Shaping a minibinder for an HTH marR-type domain-containing protein

A phenylalanine near the start of the target's chain offers its ring to two binder helices at once. The target is an HTH marR-type domain-containing protein, possibly just one domain of it, and the binder is a 67-residue minibinder with three helices. All structures and binding effects here are computed, and only experiments could confirm them.

Target sequence: MDVLFFNSIAEHVKKEINHKCKLSISQTRILLFFDGNNNQPLPMGKLAKGLSISLSTLSRQLQQKKTQDYIEITRSDKDSSKIVCLSEVGLSKVAELKKALSEIEKNLFSKIDTNELTKFTQELKNLSMGYDDFSEMG

Starting binder sequence: MTPEERKFFEKFLEAAILVARGMERNREEALRIVREAERRLRPTDDVEEGRRAALYALLDVLSLREE

Predicted complex (target, then binder):
């Protein structure tokens, strides 16, 4: 039940980002990551770690046609490693994305009324005895 | 941030933990991400920062499930 509720919210957010910005989730995460670090260039390995994905997954994401428009890749003079940051198009897209996310957040939380919050909270308590019970299963 | 908004964000992240525990792949990483979001939520009184913490955790968990 709670997983289905979370999944419904997740699909809504994903669709709204795609509708408003024409961005996938992977593209959204890349844009927001660099926005959060003031677009400081990073080696591929640090970017993959920051996004909590494998290097091979990051490489596939960066090779997507639309993603290429938003990033710049250069080579380190020292070791030829790939260094990534957002392009000017990517920085402009971040601004568009942040405006869209503000709208999505506002709409999302206006749809979650007091009854749904109370029902969600009670169902979580019924399925779980709290965080402590989950942590002891390890 | 109101007490109601804080309670909502905390409960949303608790649900995200349940989702992460049910994942067959990337479970440990998804759990780490949600716990980090809880750490970011704890010190803030800014409702927009609370929304951002919850929303970014949602996006991260979705990305790991699609992997």

Each trial mutates the template, meaning the best binder so far.

What does E14Y do in helix 1, where the binder's glutamate has no steady partner on the target? It is predicted to be tolerated, with about the same binding, and the template stays. The tyrosine reaches target F6 and F120, but the binder shifts and its F12 and A16 leave target F6. The new packing may simply offset the old.

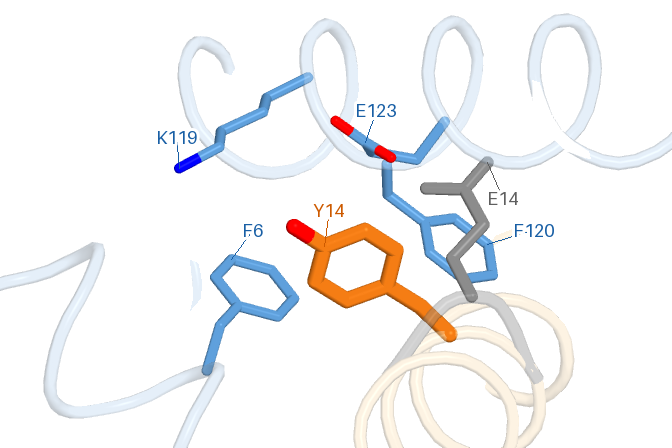
E14Y near target F6 and F120, with the old binder overlaid on the new pose, the old side chain gray, the new one orange and target residues blue. Only one of the repeated predictions is pictured each time, with dashes for its possible hydrogen bonds; some don't hold up in repeat predictions, and the text doesn't count them.

How does L59I/E67Q fare? In helix 3, binder L59 only grazes target V13, I17, I25, T28, R29 and L32, while terminal E67 hydrogen-bonds to target T57. Predicted binding is much stronger, and this becomes the template. I59 packs against target I17, T28 and L101, and Q67 against target I53. Isoleucine branches close to the backbone and may fit this largely nonpolar patch better, though either mutation could contribute.

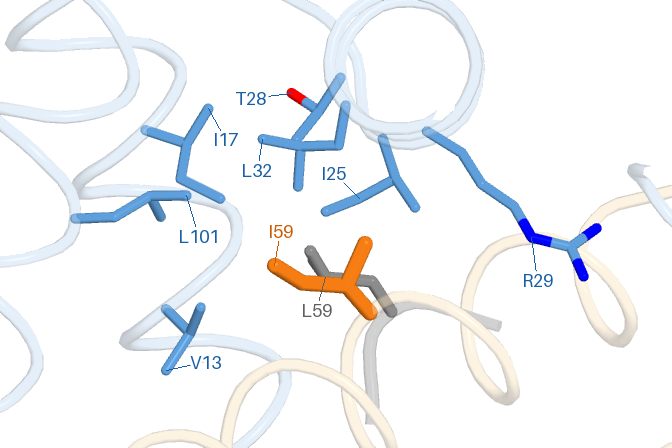
L59I among target residues including I17, T28 and L101.

What follows from K11L/L62A, when binder K11 in helix 1 rests on target F120, and L62 in helix 3 on target A10 and I25? The pair comes out behind in the prediction. L11 meets target L117 and T118 in a shifted pose, while A62 hardly reaches target A10. Alanine probably leaves space unfilled, although its effect cannot be separated from that of K11L.

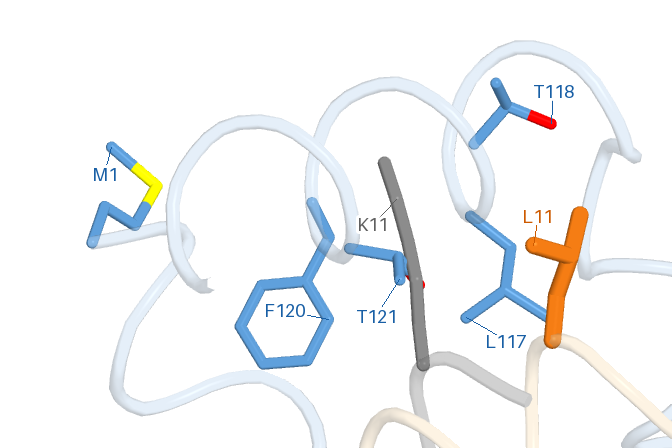
K11L beside target L117, T118 and F120.

How does the template respond to F9I/Q67R? Its F9, in helix 1, touches target F109, and its Q67 touches target I53. The result is a predicted loss. R67 stays against target I53, but I9 makes no lasting contact and binder V61 leaves target F6. The smaller isoleucine may lack the reach of the ring.

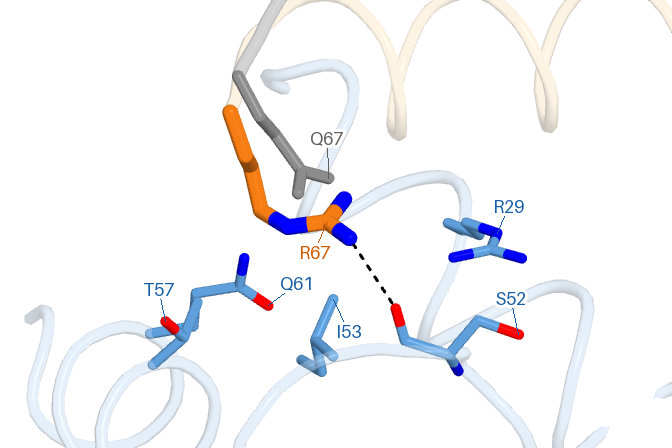
Q67R near target I53 and T57, with the old binder overlaid on the new pose.

What about A16L/R51W? Binder A16 in helix 1 lies against target F6, and R51 in helix 3 against target E105 and F109. The variant scores below the template in predicted binding. Both positions keep their partners and W51 adds target L108, yet the binder moves, and its V19 and V61 lose target V3 and F6, respectively. Extra bulk at either position may disturb the fit elsewhere.

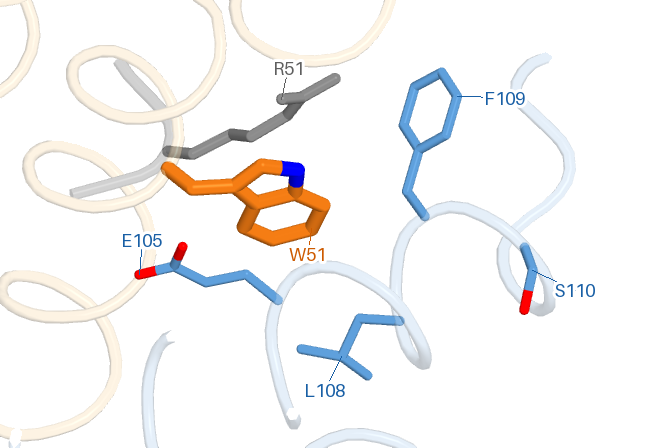
R51W alongside target E105, L108 and F109.

What happens with F8Q alone, which replaces a helix 1 ring lying against target F5, I9, F109 and I112? Predicted binding is much weaker. Q8 hydrogen-bonds to the backbone of target I112, and the pose changes. A polar amide is probably a poor substitute for a ring that shields several hydrophobic side chains from water.

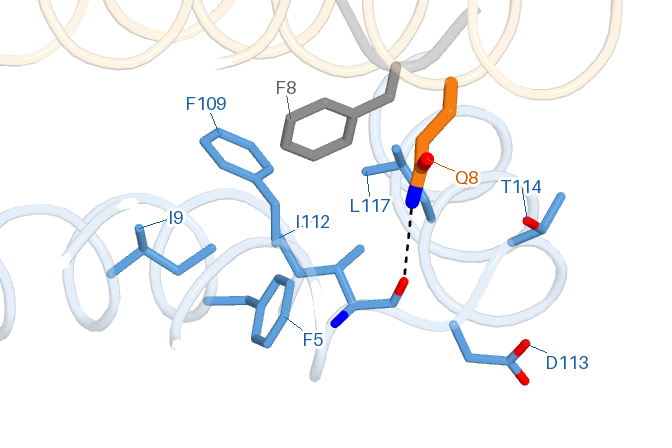
F8Q with target F5, I9, F109 and I112.

Where does F12V/V61L lead? Binder F12 in helix 1 contacts target F6 and I9, and V61 in helix 3 also contacts target F6. The pair is predicted to be very damaging. L61 still meets target F6, but V12 has no steady partner, and binder L58 loses target A10 and V13. Removing the ring is the likelier cause, though neither mutation is tested alone.

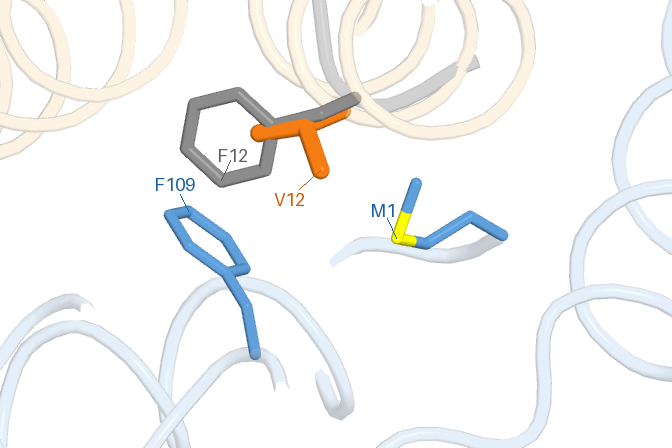
F12V with target M1 and F109, the old binder superimposed on the new pose.

What comes of L58W/I59F in helix 3? Binder L58 sits against target F6, I9, A10 and V13, and I59 against target I17, T28 and L101. This variant falls far behind in the prediction. It cannot be placed reliably on the target, so its contacts are unknown. Two adjacent aromatic rings may be too large for an already closely packed surface.

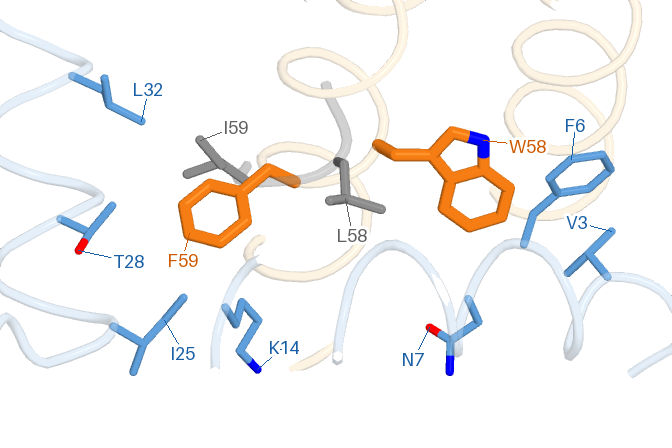
L58W/I59F with target residues including F6, K14, I25 and T28.

How does R52Y/Q67W compare, given that binder R52 in helix 3 only brushes target E105 and Q67 rests on target I53? The predicted loss is large. Again there is no trustworthy pose, so contacts cannot explain the result or show which mutation is responsible.

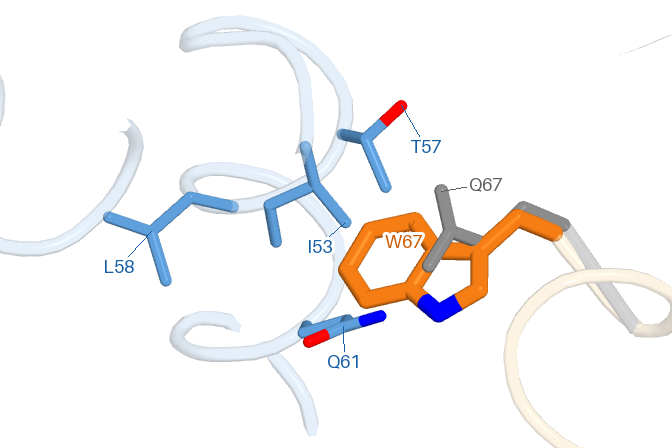
Q67W near target I53 and T57, with the variant overlaid on the template's pose.

What does L62V do to a binder position that contacts target A10 and I25? It is predicted to be advantageous and joins the template. V62 packs against target F6, K14 and I25, and binder I59 now reaches target I25 too. Since the earlier alanine made little contact, a compact branched side chain may be the best fit here, fuller than alanine and easier to accommodate than leucine.

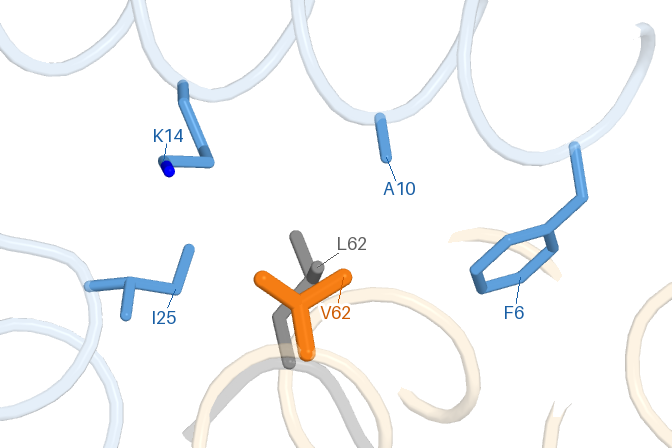
L62V among target F6, A10, K14 and I25.

What is the effect of A16G/R65Q? Binder A16 touches target F6, and R65, late in helix 3, hydrogen-bonds to target N7. Predicted binding is far weaker than the template's. Both replacements barely reach those partners, and binder V62 trades target F6 for A10. Shortening either side chain could be costly, and flexible glycine may also loosen helix 1.

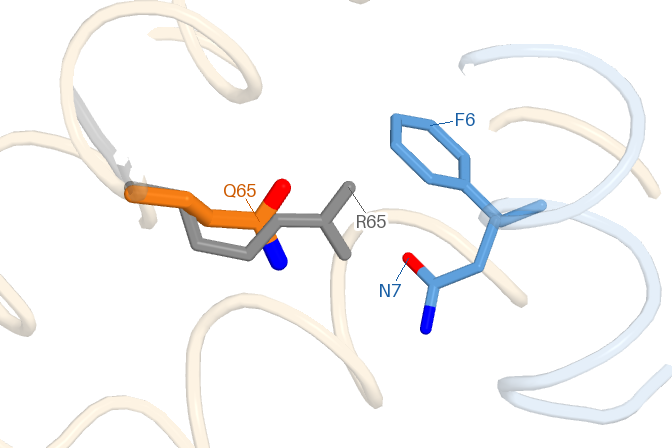
R65Q beside target F6 and N7.

How does I59L/V62A turn out? Binder I59 now contacts target I17, I25, T28, R29 and L101, while V62 contacts target F6, K14 and I25. The pair scores far below the template in the prediction. The binder shifts, and both new residues make only glancing contact. Leucine and isoleucine are the same size, so shape probably matters at position 59, although the alanine may share the blame.

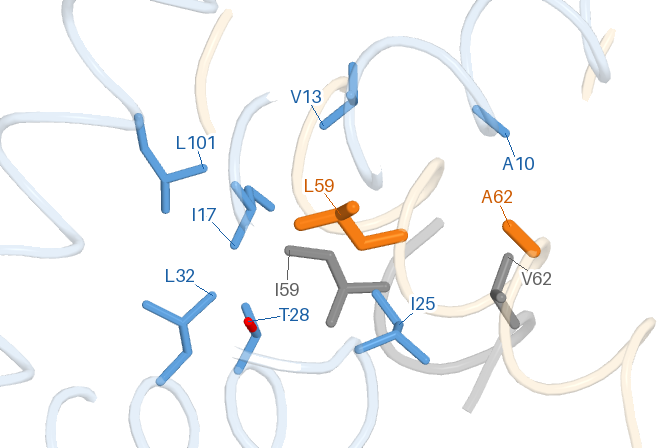
I59L/V62A near target A10, I17, I25 and T28.

And F9L/I59W? Binder F9 lies on target F109, and I59 occupies the patch around target I17, T28 and L101. A large predicted loss follows, with no dependable pose. Both trials that put a ring at position 59 end this way, which suggests crowding, but each includes a second mutation.

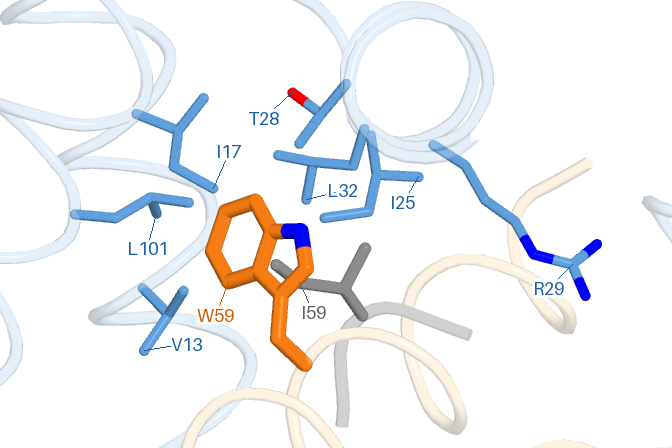
I59W near target I17, T28 and L101, with the variant superimposed on the template's pose.

What does I33F change in helix 2, where the binder's isoleucine only skims target R29? Predicted binding is much weaker. F33 scarcely touches target S52, and binder D60 stops packing against target R29. These small changes do not readily explain so large an effect; the ring might disturb the packing of the binder's own helices.

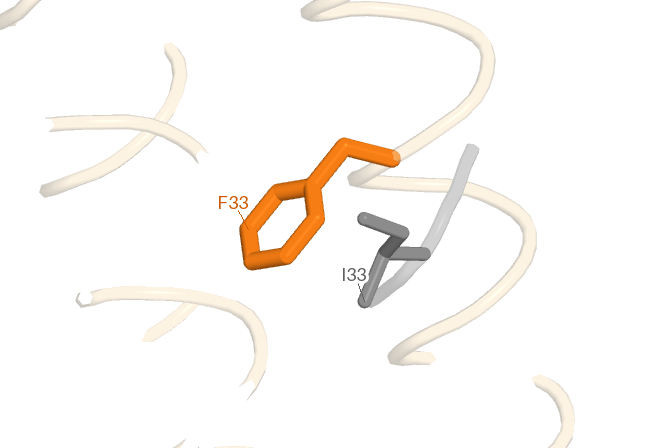
I33F with the old binder overlaid on the new pose and no target residue near enough to draw.

How does E66K fare at the end of helix 3, where the binder's glutamate forms a salt bridge with target K14? It comes out behind in the prediction. K66 puts a positive charge near that same lysine, so attraction probably gives way to repulsion. A new contact between binder E5 and target F109 apparently does not compensate.

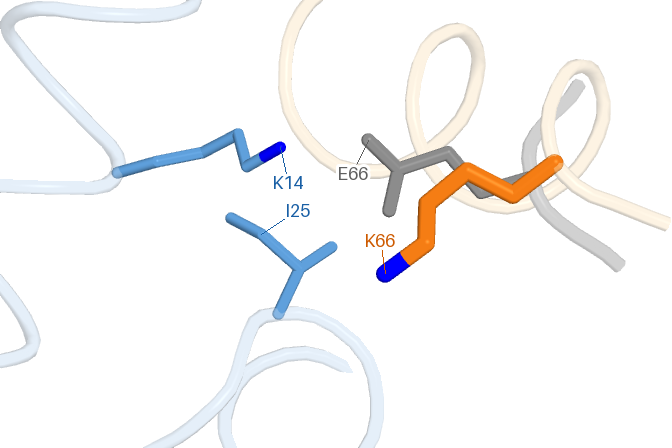
E66K next to target K14 and I25.

What results from R51P/S63G in helix 3? Binder R51 lies against target E105 and F109 and forms a salt bridge with the glutamate, while S63 only grazes target I25, S26 and R29. The pair brings a predicted gain and becomes the template. P51 rests on target E105, G63 makes little contact, binder R52 takes over the salt bridge, and binder Y56 reaches target L101. Proline and glycine often destabilize helices, but proline can suit a helix's first turn. A small adjustment of helix 3 may explain the gain, which cannot be assigned to either mutation.

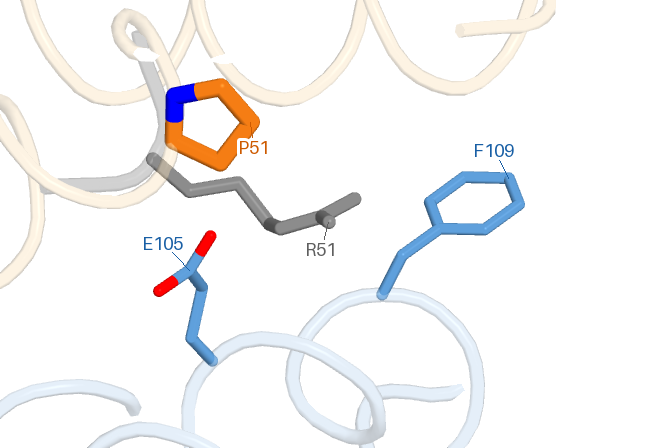
R51P beside target E105 and F109.

Where does I33F/P51R stand, when binder I33 has no steady target partner and P51 touches target E105? It is predicted to be highly damaging. F33 meets target S52 and R51 contacts target E105 and F109, but the pose shifts and binder F12 loses target I9. I33F brought a large predicted loss alone, so it may account for much of this one.

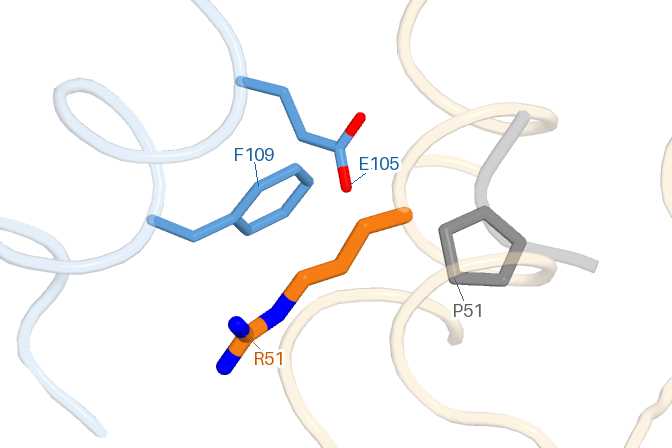
P51R with target E105 and F109.

What does F8Q do in the current template, where the ring contacts target F5, I9, L108, F109 and I112? Once more, predicted binding is far weaker. Q8 merely brushes target L117, the binder moves, and its F12 and V19 lose target F6 and V3, respectively. The repeated result suggests that this ring anchors helix 1.

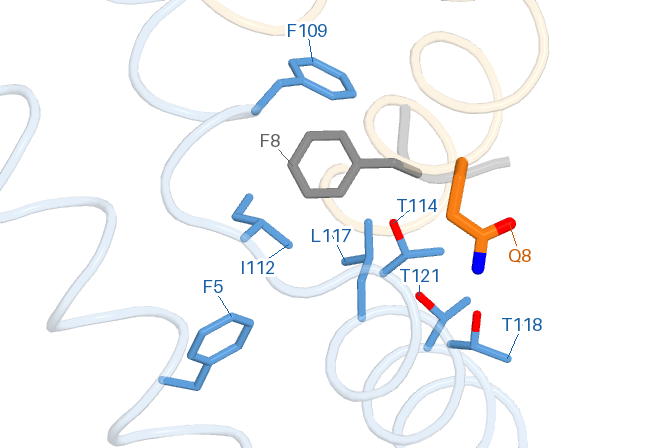
F8Q near target F5, F109, I112 and L117.

The best design overall carries R51P/L59I/V62 in helix 3, the valine coming from L62V, along with S63G/E67Q, and its predicted binding is far stronger than that of the starting binder. Its interface is modelled with confidence.

Final binder sequence: MTPEERKFFEKFLEAAILVARGMERNREEALRIVREAERRLRPTDDVEEGPRAALYALIDVVGLREQ

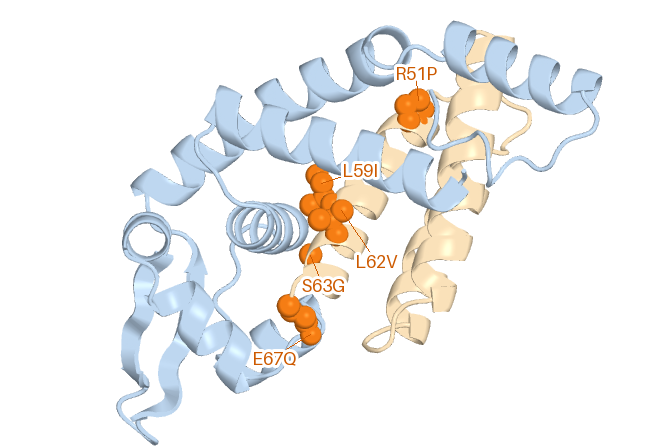
The final complex, with the target pale blue, the binder pale orange and side chains that differ from the start shown as orange spheres.

The predictions favor a closely fitted hydrophobic face built from binder helices 1 and 3. On helix 1, they favor phenylalanine at position 8, against the cluster around target F109, and probably at position 12, against target F6 and I9. On helix 3, they favor aliphatic side chains of particular shapes: L58 over target A10 and V13, I59 against target I17, T28 and L101, and V62 against target F6, K14 and I25. The evidence is most direct for binder F8 and V62, since both positions are tested alone.

Around that face, the predictions favor an acidic binder residue at position 66, opposite target K14. The best design also pairs its D60 with target R29, its R52 with target E105 and its R65 with target N7. They argue against a polar replacement for binder F8, a positive charge at 66 and phenylalanine at 33. With less certainty, because the mutations come in pairs, they also argue against large rings at binder positions 58 and 59, and against trimming 12, 16, 62 or 65 until the side chain no longer reaches the target.